The starting design is a 68-residue helical minibinder with no well-defined position on its target, a nucleotidyltransferase substrate binding protein from Cyclobacteriaceae (possibly a single domain of it). Every structure and outcome below reflects a computed picture of the interface rather than a laboratory measurement.

Target sequence: MKKTSISYTVSFERFRAALEDLREMTERAKAKGLLETQRQEIVQAFESTHDLALETMNGYFQAQGRAPFSGSRDTTVEAFNEDLIDDGQGWLDMIIFRIKYNPLYPGDYLGSLSDSVVKKYITLLGNFERNFQNKAGS

Starting binder sequence: QESFEEAFERFMRDLAFVGDLSRRRRRQFRRLFREFMENPGQSDEARRRFFRRIMEVLFGPDFAERYQ

Folding the sequences together gives this model.
């Protein structure tokens, strides 16, 4: 067993499980639409899945002998530089939306964030799954 | 009752997701947060100005063009 494979491999399997749960939610939303409580559930599941993706990225960088990045922006930039994600701007938009989904920011972003997850972010997360499996799985 | 310091630290934890916050950035955010908390009306305009300033610090000078 490789000394570093356990940490990011465990994180990646947790990410894949979270992604499958999120996919089920987004497919139901496409078929039946969203109630307000379902929008909250999708946002929470998205945030968990996104966190696990970032954890997996940092674990992979640690396996290369690098210190982990302290936050989502630098992690995302490096993941793009390493070809783990295809759409750097889309991933930065995820970060911005999560910040806007905040009681201090004026307006209601639950609807727009949950819609963006269904329409775009689920695909971006799936692209990361594929890219990571191809790069780190070999 | 939450003190100013407790409210500010909770706010800073929300921002830590984005990246490591230098002492200079923390000082900038503290100033902005104090100005916002001292505005008892806290209108949508005041909240929008506060958030715009936070985002400009976090994401650079072209934020207003991209994210309104």
């Amino acid at each position: 067993m490789k000394k570093t494979s356990i940490s990011y491999t465990v994180s990646f399997e947790r990410f894949r499980a979270a992604l499958e749960d999120l996919r089920e939610m987004t497919e139901r939303a496409k078929a039946k639409g969203l109630l307000e409580t379902q929008r909250q559930e999708i946002v929470q599941a998205f945030e968990s899945t996104h966190d696990l993706a970032l954890e997996t990225m940092n674990g992979y960088f640690q396996a290369q002998g690098r210190a982990p990045f302290s936050g989502s922006r630098d992690t995302t930039v490096e993941a793009f530089n390493e070809d783990l994600i295809d759409d750097g701007q889309g991933w930065l938009d995820m970060i911005i939306f999560r910040i806007k989904y905040n009681p201090l920011y004026p307006g209601d972003y639950l609807g727009s964030l949950s819609d963006s997850v269904v329409k775009k972010y689920i695909t971006l997360l799936g692209n990361f799954e594929r890219n990571f499996q191809n790069k780190a799985g070999s | 009752q939450e003190s100013f310091e407790e409210a500010f630290e909770r706010f800073m934890r929300d921002l830590a997701f984005v990246g490591d916050l230098s002492r200079r950035r923390r000082r900038q955010f503290r100033r902005l947060f104090r100005e916002f908390m001292e505005n008892p009306g806290q209108s949508d305009e005041a909240r929008r100005r506060f958030f715009r300033r936070i985002m400009e610090v976090l994401f650079g000078p072209d934020f207003a063009e991209r994210y309104q």

Each round mutates the template, meaning the best binder so far, and is judged against it.

## Round 1: Positions 17, 50, 51 and 67

Mutating Phe17 to Val in helix 1, Phe50 to Ile and Phe51 to Leu in helix 3, and Tyr67 to Ala in helix 4 is predicted to be damaging. Each mutation removes an aromatic ring, but neither design docks convincingly, so no particular contact can be blamed. The template stays.

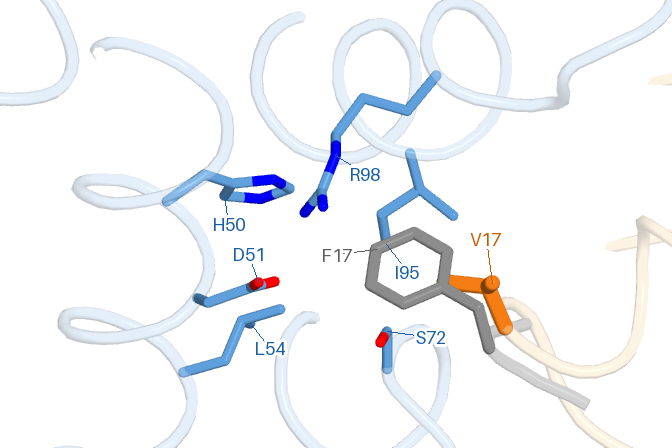
Phe17 to Val, with the old side chain in gray, the new in orange, and target residues including His50, Leu54 and Ile95 in blue. Here and below, any dashes link polar atoms that lie close in one sampled model; the text follows the consensus of the predictions, so the two can differ.

## Round 2: Position 66

Arg66 to His, in helix 4, is predicted to be tolerated. The binder's placement remains uncertain with either residue, and arginine is retained.

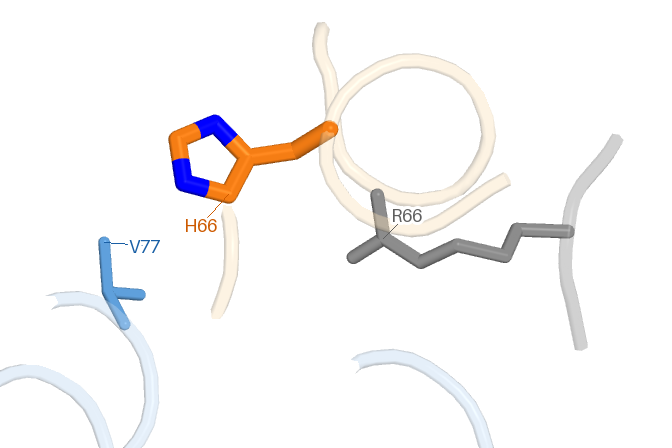
Arg66 to His near target Val77, with the old binder overlaid on the new pose.

## Round 3: Position 51

For Phe51 to Leu alone, the predicted effect is neutral. There is still no reliable interface to interpret, and the template is unchanged.

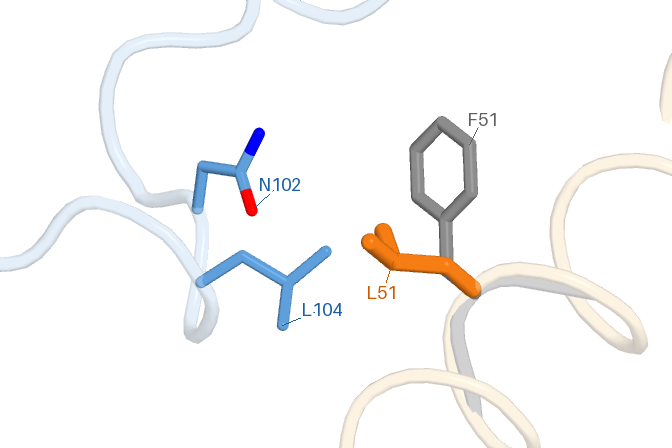
Phe51 to Leu near target Asn102 and Leu104, with the old binder overlaid on the new pose.

## Round 4: Position 14

Asp14 to Lys, in helix 1, is predicted to be advantageous. The binder now takes a defined position, with Lys14 lying against target Ile99 and hydrogen bonding to the backbone of target Arg98 and Tyr101. Lysine probably suits this site because its long side chain offers an amine to backbone carbonyls, which a short, acidic aspartate cannot do. This variant becomes the template.

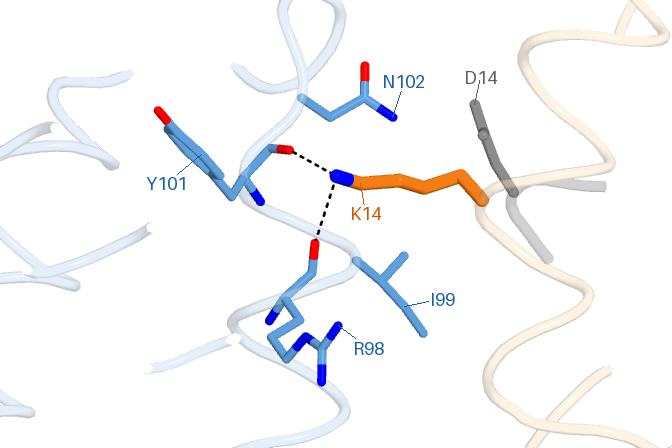
Asp14 to Lys beside target Arg98, Ile99, Tyr101 and Asn102.

## Round 5: Positions 17 and 59

Phe17 to Tyr with Phe59 to Arg, in helix 3, has a strongly negative predicted effect. In the template, Phe17 rests among target His50, Leu54, Ser72, Ile95 and Arg98, while Phe59 meets target Arg73 and Ile96. The variant loses its defined placement and is discarded. A hydroxyl may fit poorly in the first site, or the new arginine may repel target Arg73, but the effects cannot be separated.

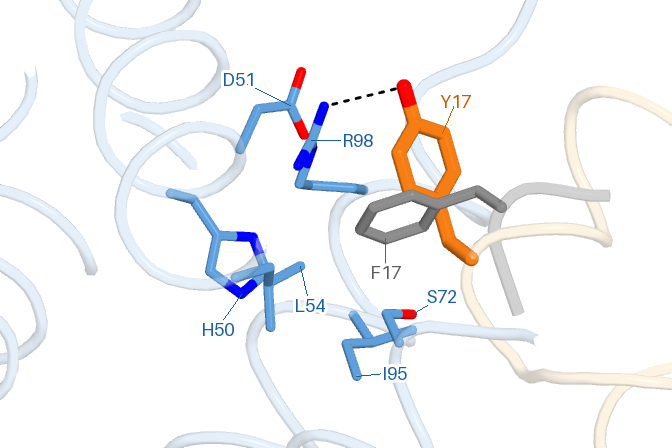
Phe17 to Tyr among target residues including His50, Leu54, Ser72 and Ile95.

## Round 6: Position 44

Changing Asp44 to Val, in helix 3, is predicted to be tolerated. Both residues touch target Pro106, suggesting that this contact does not need a charge. The template keeps aspartate.

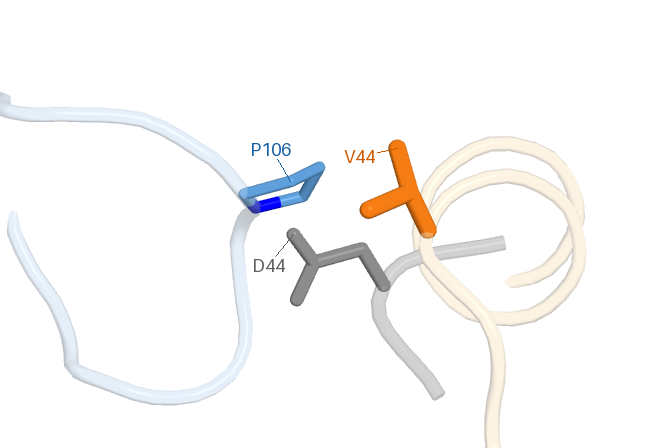
Asp44 to Val beside target Pro106.

## Round 7: Position 14

The predicted effect of Lys14 to Ile is negative. Isoleucine's side chain cannot reproduce the hydrogen bonds to the backbone of target Arg98 and Tyr101, and docking becomes uncertain again. Lysine's benefit therefore seems to go beyond removing aspartate's charge, and it is kept.

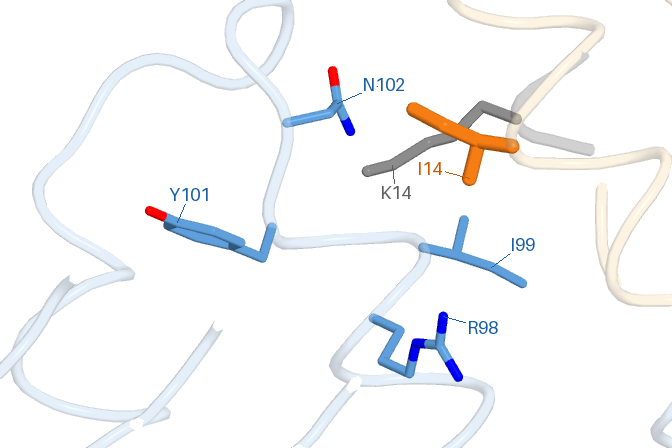
Lys14 to Ile beside target Arg98, Ile99, Tyr101 and Asn102.

## Round 8: Position 15

Leu15 to Asp, in helix 1, is predicted to be severely damaging. Leucine only grazes target Ile99, too little to explain why the variant has no settled position. Aspartate may instead disturb the binder's own helix or packing. Leucine stays.

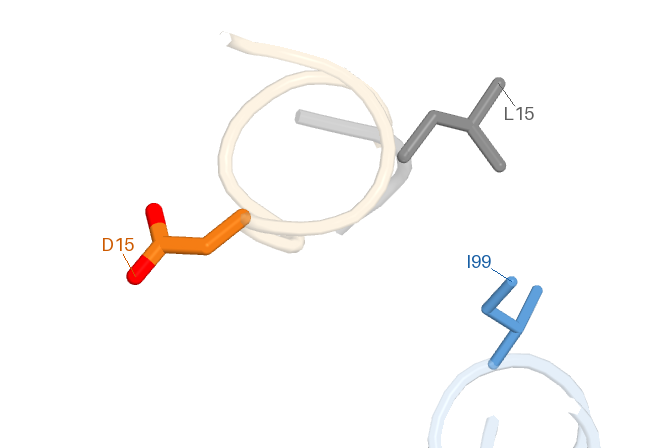
Leu15 to Asp near target Ile99, with the variant overlaid on the earlier design's pose.

## Round 9: Positions 20, 25, 58 and 67

Together, Asp20 to Gly in a loop, Arg25 to Lys in helix 2, Leu58 to Phe in helix 3 and Tyr67 to Leu are predicted to be highly advantageous. Position 20 trades a salt bridge with target Arg73 for a backbone hydrogen bond to target Ser70. Leu67 keeps tyrosine's contact with target Ile96, adds target Lys100, and hydrogen bonds through its backbone to target Tyr105. Position 58 loses its backbone bond to target Arg73, and position 25 makes no lasting contact either way.

Elsewhere, binder Lys14, Val18 and Phe33 gain contacts with target Asn102, Ile95 and Leu104, respectively, while binder Phe59 leaves target Ile96. The binder may be seated better overall, though no single mutation can be credited. All four enter the template.

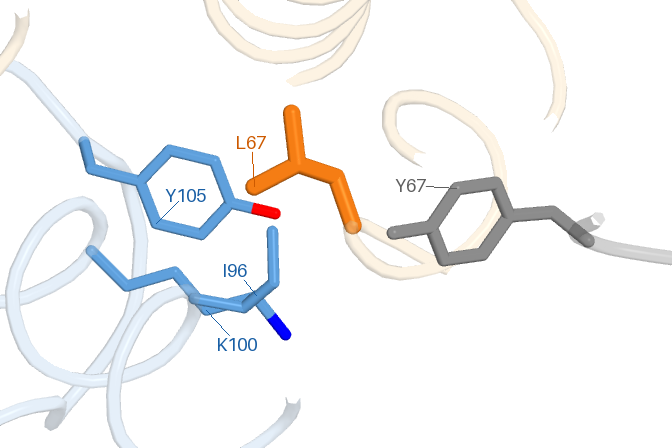
Tyr67 to Leu near target Ile96, Lys100 and Tyr105, with the old binder overlaid on the new pose.

## Round 10: Position 66

Arg66 to Ser has a strongly negative predicted effect. Arginine forms a salt bridge with target Asp93, hydrogen bonds to target Gln89, and lies along target Leu92 and Ile96. Serine, apparently too short, keeps none of this. Binder Gly20 also loses its bond to target Ser70, and binder Arg48 parts from target Tyr105 and Pro106, although binder Phe51 gains target Lys100. Histidine was perhaps tolerated earlier because there was no settled interface to disrupt. Arginine remains.

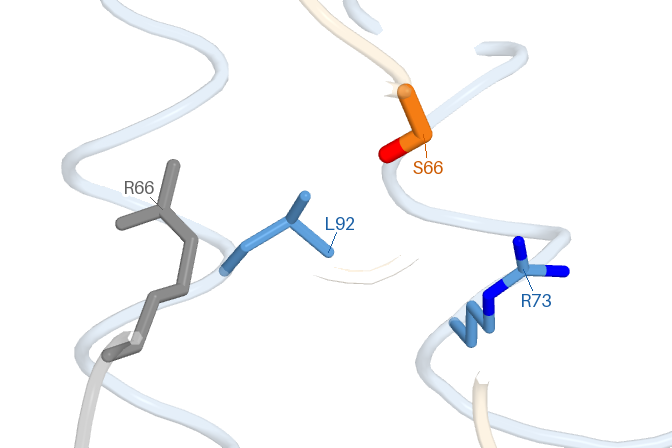
Arg66 to Ser near target Arg73 and Leu92, with the old binder overlaid on the new pose.

## Round 11: Position 55

For Met55 to Leu, in helix 3, the predicted effect is positive. Both side chains sit against target Ile99, so the contacts do not explain the gain, although the less flexible leucine may fit more readily. It is carried forward.

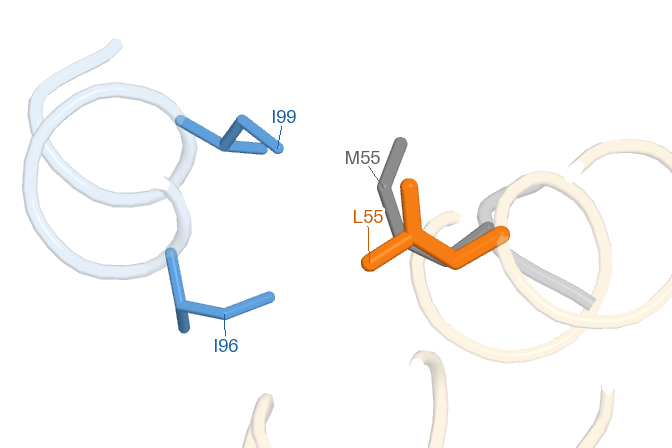
Met55 to Leu beside target Ile96 and Ile99.

## Round 12: Position 68

Gln68 to Tyr, at the binder's C-terminus, is predicted to be tolerated. Glutamine only brushes target Lys100, and tyrosine finds no consistent partner, so little seems to be at stake. The mutation is not adopted.

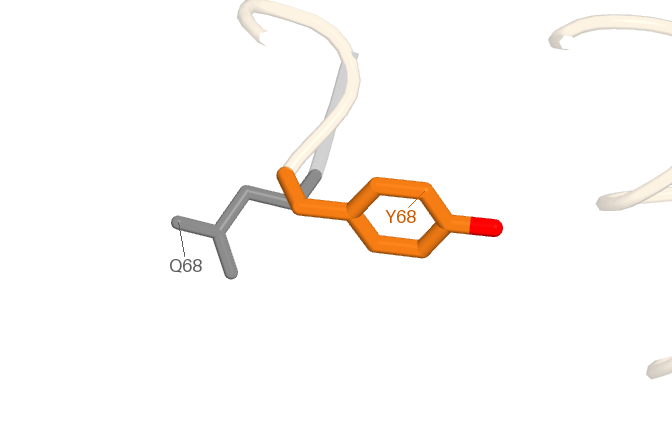
Gln68 to Tyr, with no target residue near enough to draw.

## Round 13: Positions 55 and 68

Pairing Leu55 to Val with Gln68 to Asp is predicted to be advantageous. Local contacts hardly change: Val55 still meets target Ile99, and Asp68 only skims target Lys100. Farther away, binder Lys14 gains a salt bridge with target Glu47, and binder Arg47 bonds to the backbone of target Leu104. Binder Val18 gains a backbone hydrogen bond to target Ser72 and loses one to target Arg73, while binder Phe17 loses contacts with target Ser72. These shifts may underlie the gain, which cannot be assigned to either mutation. Both join the template.

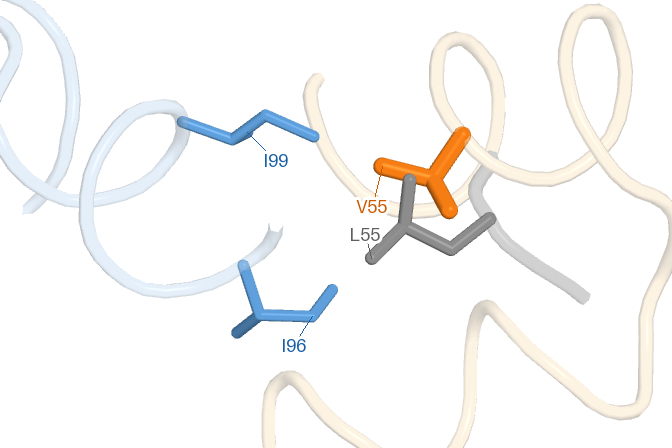
Leu55 to Val beside target Ile96 and Ile99.

## Round 14: Positions 15 and 59

Leu15 to Ile with Phe59 to His is predicted to be very damaging. Ile15 contacts target Ile99 more fully than leucine does, while His59 stays by target Arg73 but exchanges target Ile95 for Gly71. Despite some new contacts elsewhere, binder Lys14 and Val18 lose their hydrogen bonds to target Tyr101 and Ser72, respectively. A polar ring may cover target Ile95 poorly, though the mutation at 15 could also be responsible. Neither is kept.

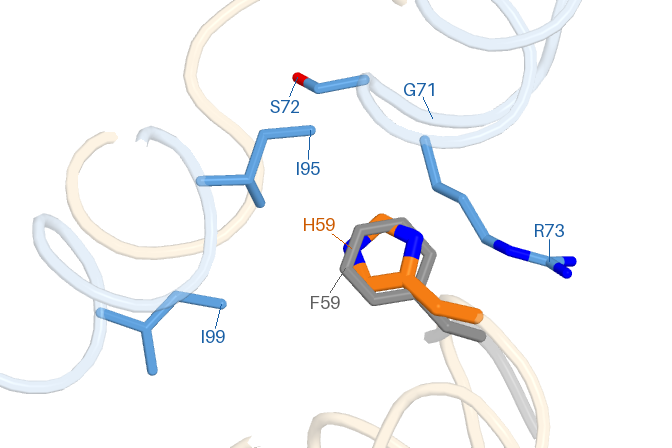
Phe59 to His near target residues including Gly71, Arg73 and Ile95.

## Round 15: Position 45

The predicted effect of Glu45 to Ala, in helix 3, is neutral. Neither residue engages the target steadily, which probably accounts for this, and glutamate stays.

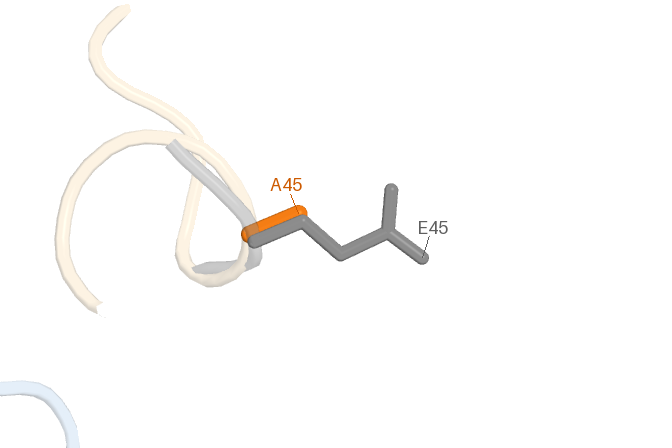
Glu45 to Ala, with no target residue near enough to draw.

## Round 16: Positions 11 and 66

Combining Phe11 to Val, in helix 1, with Arg66 to Asn gives a strongly negative predicted effect. Val11 preserves the contact with target Leu104, but Asn66 gives up target Gln89, Leu92 and Asp93 and scarcely reaches Ile96. Binder Arg47 and Phe51 also lose target Leu104, and binder Val55 loses target Ile99. The resemblance to the serine variant points toward position 66, without excluding a cost at 11. The template stands.

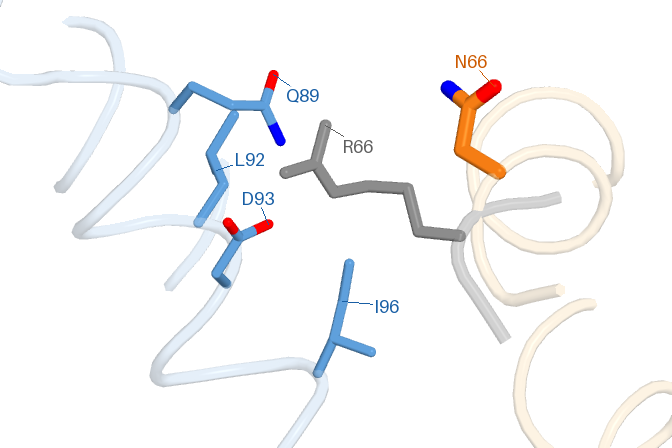
Arg66 to Asn beside target Gln89, Leu92, Asp93 and Ile96.

## The resulting design and its interface

The best design is the template from round 13, predicted to be far better than the start and modelled with a confident interface. It carries Asp14 to Lys, Asp20 to Gly, Arg25 to Lys, Met55 to Val, Leu58 to Phe, Tyr67 to Leu and Gln68 to Asp.

Final binder sequence: QESFEEAFERFMRKLAFVGGLSRRKRRQFRRLFREFMENPGQSDEARRRFFRRIVEVFFGPDFAERLD

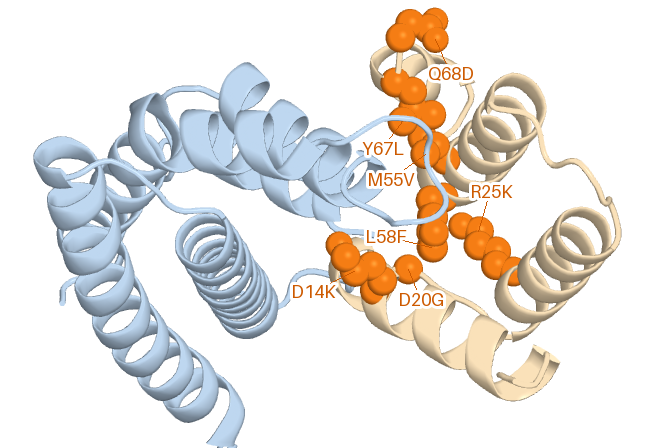
The final complex, with the target in pale blue, the binder in pale orange, and side chains that differ from the start as orange spheres.

The predictions favor a hydrophobic binder face over target Leu92, Ile95, Ile96 and Ile99, supplied by Phe17, Val18, Phe51, Val55, Phe59, Phe63 and Leu67. Binder Phe11, Phe36 and Phe51 cover Leu104 in the adjoining target loop. Several of these roles rest on modelled contacts alone. Long, basic side chains have more direct support: binder Lys14 reaches target Glu47 and the backbone of Tyr101, and binder Arg66 reaches target Gln89 and Asp93.

Binder positions 44, 45 and 68 appear permissive. The predictions disfavor shorter replacements for Lys14 or Arg66 in a docked binder, aspartate at 15 and, on the evidence of combined mutations only, more polar side chains at 17 and 59.